The target was a MerR family transcriptional regulator from Eubacteriales.

Target sequence: MKKYSLSIYCHTLNLEGEPAGIPVGSLGLHPEMLERLVALGILEVRRGMVTPDQVRRLQKIFRLRGTLGVNLTGAAVIVDLLERMEKLEDELERLRRTFL

Starting antibody Fv (heavy chain H: and light chain L:, each numbered sequentially): VH: DVQLQESGPSLVKPSQTLSLTCSVTGDSVTSNVFSWIRKFPGNRLEYMGYVSSSGRTYYNPSLKSRISITRDTSKNQYYLDLNSVTTEDTATYYCANDFLEYWGQGTLVTVSA VL: DIVLTQSPATLSVTPGNSVSLSCRASQSIDDFLHWYQQKSHESPRLLIKAASTLMSGIPSRFSGSGSGTDFTLSINSVETEDFGMYFCQQGFSQNLTFGGGTKLEIK

In silico complex, binder last:
Amino acid sequence: MKKYSLSIYCHTLNLEGEPAGIPVGSLGLHPEMLERLVALGILEVRRGMVTPDQVRRLQKIFRLRGTLGVNLTGAAVIVDLLERMEKLEDELERLRRTFL
Amino acid sequence: DVQLQESGPSLVKPSQTLSLTCSVTGDSVTSNVFSWIRKFPGNRLEYMGYVSSSGRTYYNPSLKSRISITRDTSKNQYYLDLNSVTTEDTATYYCANDFLEYWGQGTLVTVSA
Amino acid sequence: DIVLTQSPATLSVTPGNSVSLSCRASQSIDDFLHWYQQKSHESPRLLIKAASTLMSGIPSRFSGSGSGTDFTLSINSVETEDFGMYFCQQGFSQNLTFGGGTKLEIK
Repeated sequence: MKKYSLSIYCHTLNLEGEPAGIPVGSLGLHPEMLERLVALGILEVRRGMVTPDQVRRLQKIFRLRGTLGVNLTGAAVIVDLLERMEKLEDELERLRRTFL
Repeated sequence: DVQLQESGPSLVKPSQTLSLTCSVTGDSVTSNVFSWIRKFPGNRLEYMGYVSSSGRTYYNPSLKSRISITRDTSKNQYYLDLNSVTTEDTATYYCANDFLEYWGQGTLVTVSA
Repeated sequence: DIVLTQSPATLSVTPGNSVSLSCRASQSIDDFLHWYQQKSHESPRLLIKAASTLMSGIPSRFSGSGSGTDFTLSINSVETEDFGMYFCQQGFSQNLTFGGGTKLEIK
């Protein structure tokens, strides 16, 4: 049985001088929830801001938690796995084009 | 360690504004989130709202039209204003930090004519 | 709002015996459930955070368990200083809510 590790860190830092973020305070989440999401690696907050991609990812996590009845950690693992599957599908399509 | 202390009047007349101060030591009102909670007669606790480290506020929807939470960073204090009070606002009012780990001692506010 | 229902409303116990207090959430709150003790004329004291994490300085006879909707605070070998009110509180939603409390009293 393979052991899955949760690796859902937001890997991209906002560039200095580019206001491409969403204020974390506008998310409608209590600070306790925000701290938990940061600790789980679901959010990365820079200068009080999160990226639109992070917000979309968070919305997927909460939606899956609600529809599947899993906890936040379980929903985050599912989203991470779905993203990895999408990347693999994209790579397969790229390779198919290269050889055909 | 963080310490919080409520202060303000113990008696307020109906229709007036209830104004309370929380003095914070051991932390900064700009470094954390700070909340107001009240306890009614009969042991019911109600979360009232918070002011964040950036100064953004959240208010319990049941109080939204009447409540204001502000702060003074130079005094390291934050404040509760509750407008148009009635006898149903009689309660012990507490200030508390994020995660409600440290609470003030509480101050009983009675609303009566 | 997320409703927290505590039971029983009152629990009478002889010192030395063990008790369990129940808190039930109206929807899943994962482990975002906290337990407080409040004695007469005192402010609430955080005992357990995140369902099961015992706070520093709280006696080891206190423990918490549960996740999702059903949560339990257990006190092994109740001492006379443990009598008072116990509240659960959820931190899952932005509008934090508290349970109605359980009064722990001497039998």

All structures and effects on binding described here were computational predictions, and none was measured.

## Round 1: L:S93G

In simulations of the complex, the L:S93G variant was predicted to bind more favorably than the starting design, and it became the working design. This CDR-L3 position only grazed target H30, whether as serine or glycine, so the contacts did not explain the gain. Glycine allows backbone conformations that serine disfavors and may have eased the fit of the loop.

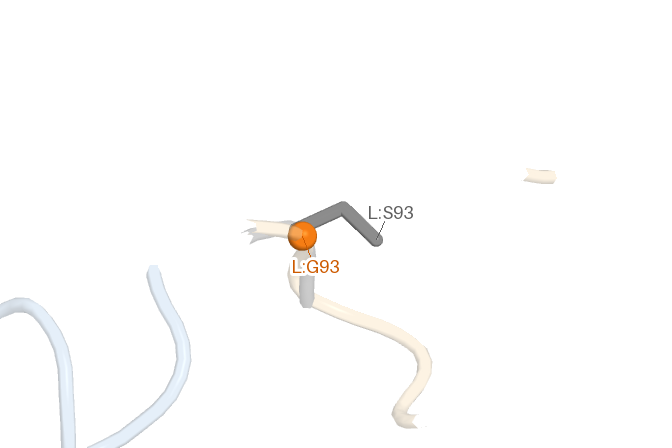
Close-up of L:S93G, with the old side chain in gray and the new in orange; target residues, blue in close-ups, are too distant to be drawn here. These views use one predicted model apiece and draw its polar contacts as dashes; the text counts only contacts that most of the models share.

## Round 2: L:G91Y

According to the prediction, L:G91Y made the binder far worse at holding the target, and it was not kept. The CDR-L3 glycine had made marginal contact with target E32 and M33, whereas the tyrosine variant could not be placed reliably. A large ring was apparently hard to accommodate in this sequence background.

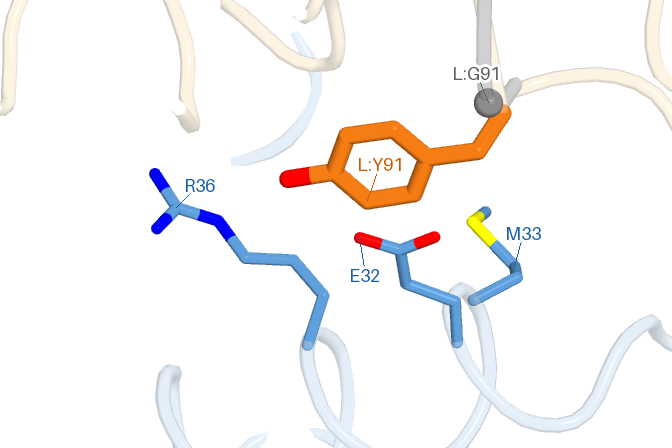
Close-up of L:G91Y with target E32, M33 and R36.

## Round 3: L:F92P and L:L96H

The binder bearing L:F92P and L:L96H, both in CDR-L3, was predicted to underperform the working design by a wide margin and was discarded. L:F92 had rested against target M33 and R65, and L:L96 against target H30. The variant had no dependable binding geometry. Proline removed an aromatic surface and restricted the backbone, while histidine made a nonpolar contact residue polar. Either could have caused the loss.

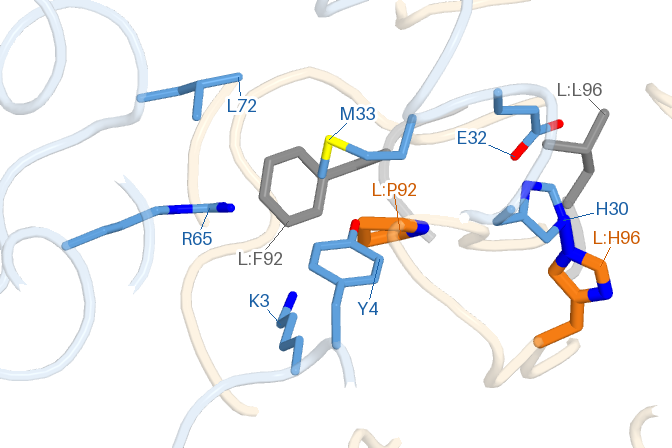
L:F92P and L:L96H with target K3, Y4, H30, E32, M33, R65 and L72.

## Round 4: L:D30I and L:F32W

The CDR-L1 pair L:D30I and L:F32W appeared to hurt modelled binding severely and was rejected. L:D30 had formed a salt bridge with target R65, packed against R65 and N71, and hydrogen-bonded to the L72 backbone. L:F32 had lain against target E32, M33, R36 and L72. No convincing complex emerged for the variant. Isoleucine could supply none of the polar interactions, and tryptophan may have been too bulky, but their effects were not separated.

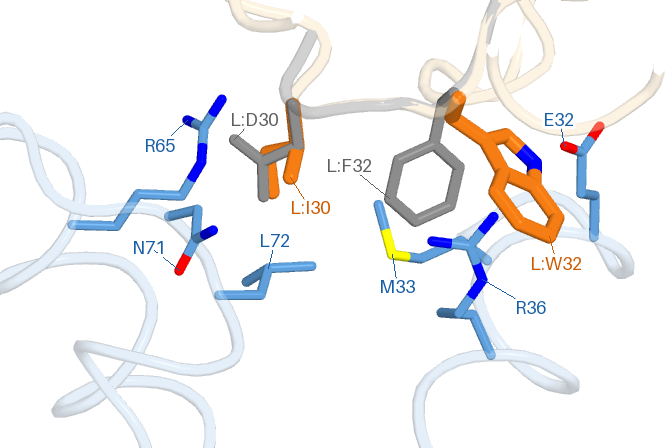
L:D30I and L:F32W, laid onto the earlier design's pose, with target E32, M33, R36, R65, N71 and L72.

## Round 5: L:G91P

With L:G91P, predicted binding went down, and the glycine was retained. Proline packed against target E32, which glycine had only brushed, but L:F32 lost its own contact with that glutamate. This exchange, or the stiffening of CDR-L3, may have cost more than the new packing returned.

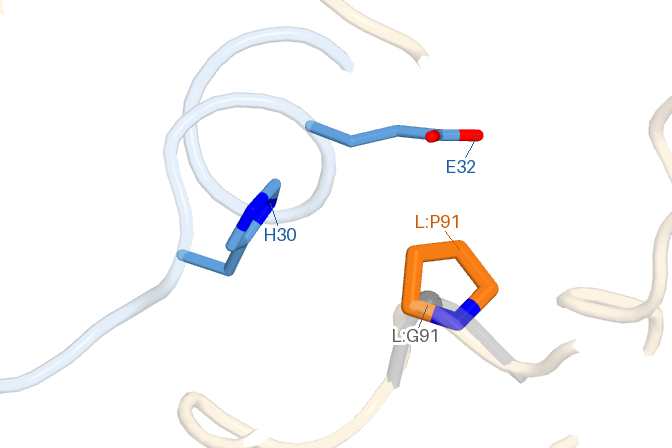
L:G91P with target H30 and E32, the old binder laid onto the new pose.

## Round 6: L:D31M

In simulations, the L:D31M variant was predicted to bind far less favorably than the working design and was dropped. The CDR-L1 aspartate had formed a salt bridge with target R36, which neutral methionine could not reproduce, and the variant's position on the target was uncertain. The size of the loss suggested that this charge pair was an important anchor.

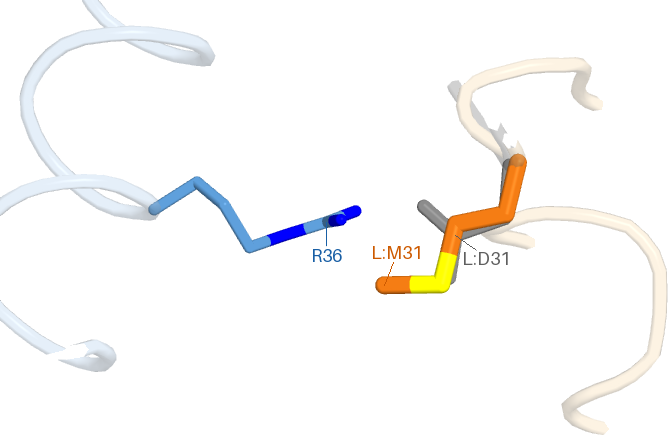
L:D31M, laid onto the earlier design's pose, with target R36.

## Round 7: L:Q94L

The prediction indicated that L:Q94L made the binder worse at holding the target, so glutamine stayed. This CDR-L3 residue had contacted target G28, and leucine extended the contact to L29 and H30. The added packing did not account for the decline, although a polar side chain may have been better suited to this target loop.

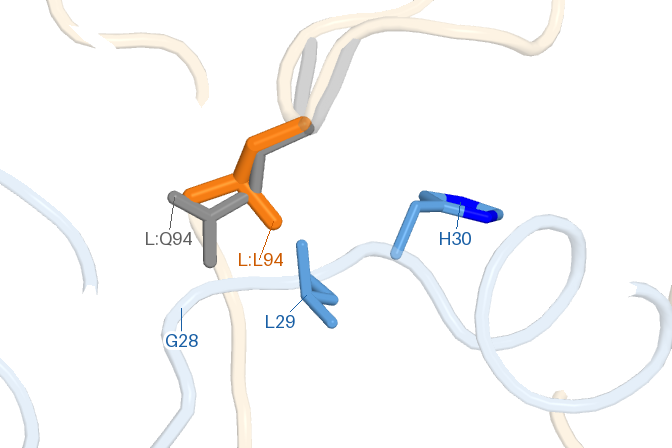
L:Q94L with target G28, L29 and H30, the old binder laid onto the new pose.

## Round 8: L:F32Y

The binder bearing L:F32Y fell far short of the working design in predicted binding and was set aside. Phenylalanine had sat among target E32, M33, R36 and L72, but no reliable arrangement was found with tyrosine. The only addition was a hydroxyl, which may have been crowded, or buried without a partner, beside the target's nonpolar M33 and L72.

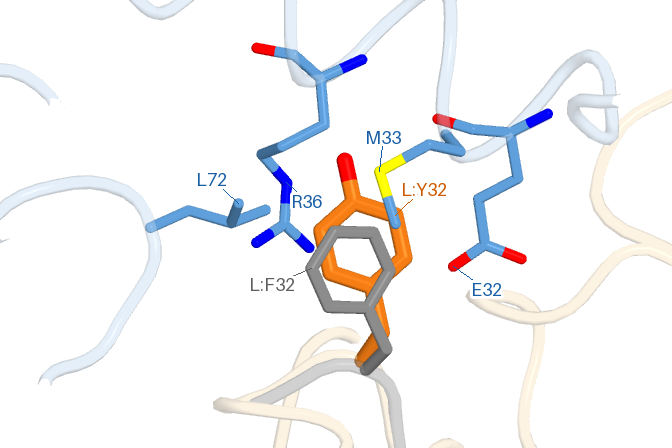
L:F32Y, laid onto the earlier design's pose, with target E32, M33, R36 and L72.

## Round 9: H:Y50M and L:D30N

Together, H:Y50M and L:D30N appeared to weaken computed binding greatly, and neither was carried forward. H:Y50, in CDR-H2, had packed against target H30 and P31, while L:D30 had engaged target R65, N71 and L72. The variant lacked a well-defined binding mode. It gave up both an aromatic ring and the charge needed for a salt bridge, so the loss could not be assigned to either replacement.

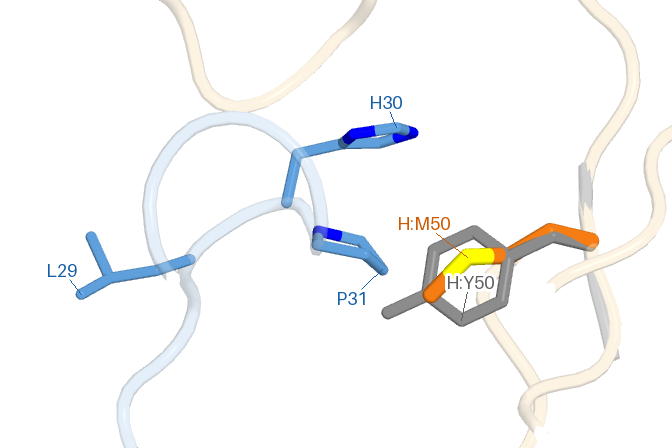
H:Y50M, laid onto the earlier design's pose, with target L29, H30 and P31.

## Round 10: H:Y50Q

With H:Y50Q, predicted binding dropped sharply, and the tyrosine was kept. The variant could not be positioned with confidence, so replacing this residue alone was enough to unsettle the modelled complex. The rings of target H30 and P31 probably favored a flat aromatic face, which neither glutamine nor the methionine of round 9 offered.

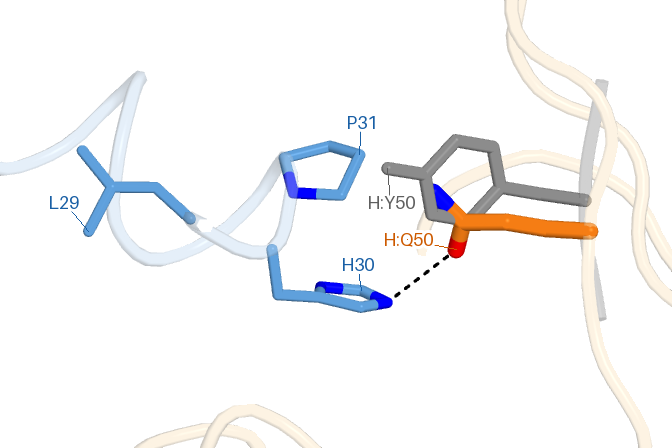
H:Y50Q with target L29, H30 and P31.

## Round 11: H:D98N and L:G91Y

In simulations, the variant combining H:D98N and L:G91Y was predicted to bind more favorably than the working design, and both replacements were adopted. H:D98, in CDR-H3, had no stable target contact in the working design, although in the starting complex it had lain near the like-charged target E35. Neutral asparagine formed a hydrogen bond to that glutamate.

Where glycine had hardly reached the target, L:Y91 packed against E32, M33 and R36 and hydrogen-bonded to R36. Nearby, L:F92 gained contact with target F62 and L72, and L:G93 formed a backbone-to-backbone hydrogen bond with target H30, while L:F32 lost contact with target E32.

The same tyrosine had fared very poorly in round 2, and the two variants differed only by H:D98N. Removing a negative charge near the target's acidic E32 and E35 may have let the binder settle into a position where the ring fitted.

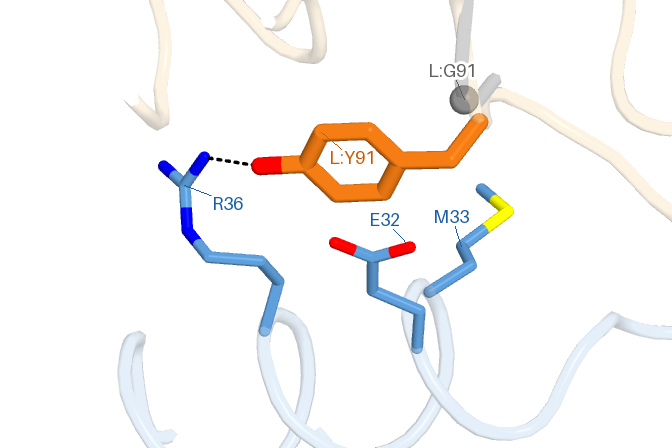
L:G91Y with target E32, M33 and R36.

## Round 12: L:Y91W

According to the prediction, L:Y91W left the binder much worse at holding the target, and it was rejected. Tryptophan lay against target H30, P31 and E32 and made a backbone hydrogen bond with H30, giving up the tyrosine's interactions with M33 and R36. Target H30 also lost its packing with H:Y47 and its backbone bond with L:G93. The larger ring seemed to have turned toward a different patch and disturbed its neighbors.

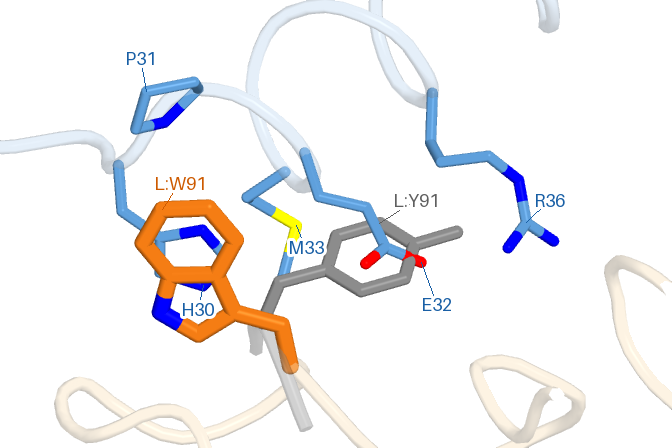
L:Y91W with target H30, P31, E32, M33 and R36.

## Round 13: L:Y91G and L:G93S

The binder bearing L:Y91G and L:G93S was predicted to underperform the working design and was not retained. These reversions restored the starting light chain, leaving only H:D98N. Contact with target E32 and M33 from L:G91 was faint, and the hydrogen bonds from the reverted positions to target R36 and H30 disappeared. L:F32 regained target E32, but L:F92 lost target F62 and L72. The asparagine alone therefore did not sustain the improvement, although the two reversions' shares of the loss remained unresolved.

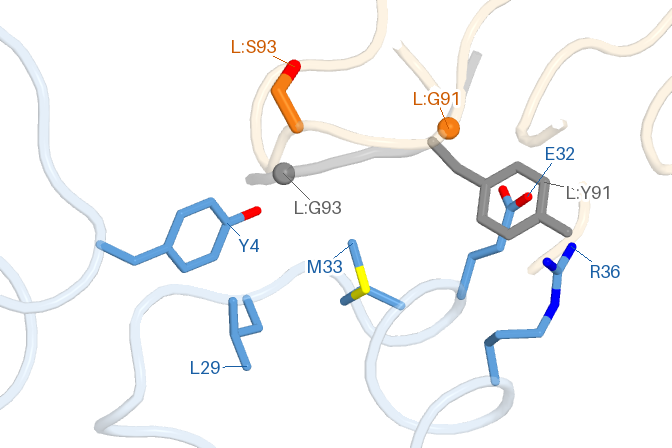
L:Y91G and L:G93S with target Y4, L29, E32, M33 and R36.

## Round 14: H:E101R

H:E101R appeared to help modelled binding and was incorporated into the working design. Neither residue at this CDR-H3 position made persistent contact with the target, but nearby H:F99 gained packing against target H30. The benefit was presumably indirect, arising from a shift in the loop or from a charge better matched to the target's E32 and E35.

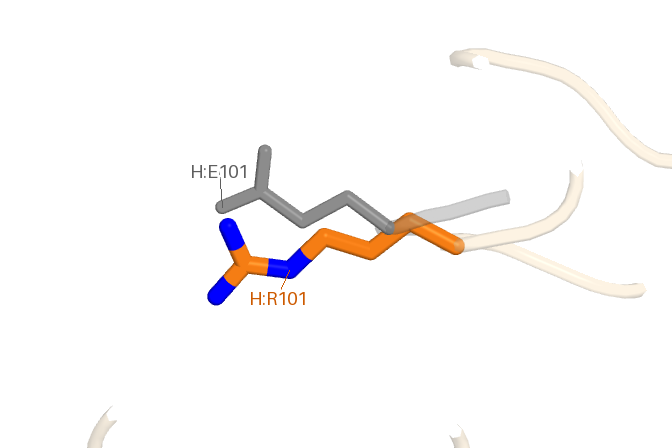
H:E101R, with no target residue near enough to be drawn.

## Round 15: H:S52D

With H:S52D, predicted binding stayed about the same, and the working design was left unchanged. Neither serine nor aspartate at this CDR-H2 position engaged the target steadily, which probably explained why the added charge mattered little.

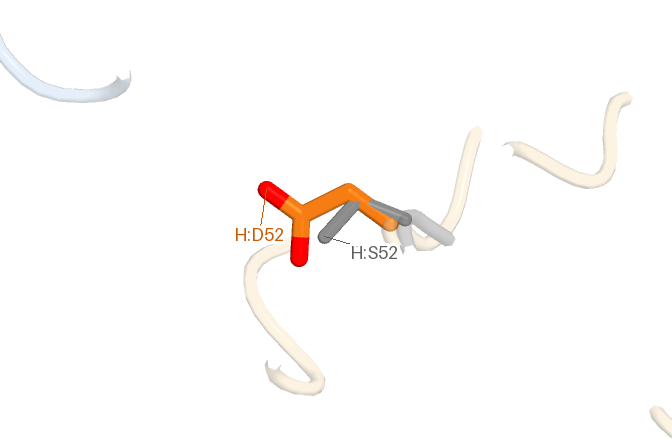
H:S52D, with no target residue within drawing range.

## Final design and target preferences

The best design was that of round 14, which carried H:D98N, H:E101R, L:G91Y and L:S93G. It was predicted to bind far better than the starting design, and its interface was modelled with confidence.

Final sequence: VH: DVQLQESGPSLVKPSQTLSLTCSVTGDSVTSNVFSWIRKFPGNRLEYMGYVSSSGRTYYNPSLKSRISITRDTSKNQYYLDLNSVTTEDTATYYCANNFLRYWGQGTLVTVSA VL: DIVLTQSPATLSVTPGNSVSLSCRASQSIDDFLHWYQQKSHESPRLLIKAASTLMSGIPSRFSGSGSGTDFTLSINSVETEDFGMYFCQQYFGQNLTFGGGTKLEIK

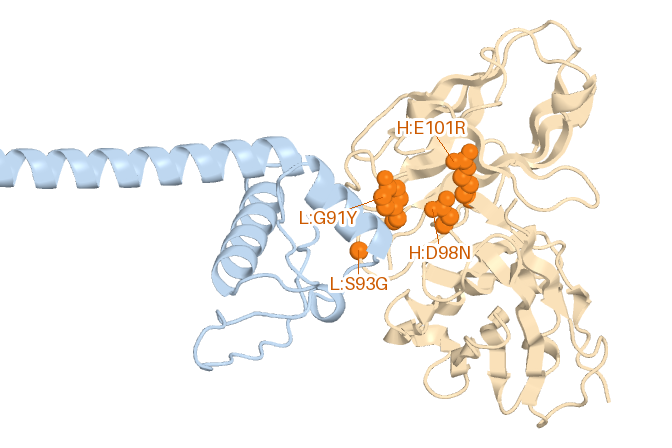
The whole final complex, with the target in pale blue, the binder in pale orange and side chains that differ from the start as orange spheres.

The predictions favored a binder matched to the target's local charges. Aspartates at L:30 and L:31 paired with target R65 and R36, respectively, while L:S28 and L:H34 hydrogen-bonded to target R65 and E32. CDR-H3, facing target E32 and E35, did better with less negative charge, as H:N98 and H:R101, although neither held a steady contact in the final model.

Aromatic rings carried much of the modelled packing. L:F32, L:Y91 and L:F92 gathered around target M33, with L:Y91 also bonding to R36 and L:F92 reaching Y4, F62, R65 and L72. H:Y50 and H:F99 covered target H30 and P31, supported at H30 by H:Y47, the nonpolar L:L96 and the backbone of L:G93.

The predictions argued against losing the charge at L:31 or the ring at H:50, enlarging L:F32, and placing leucine at L:94. Replacements at L:30, L:92 and L:96 also fared badly, but were tested only in pairs. At L:91, proline and tryptophan were disfavored, and tyrosine was favored only in the company of H:D98N.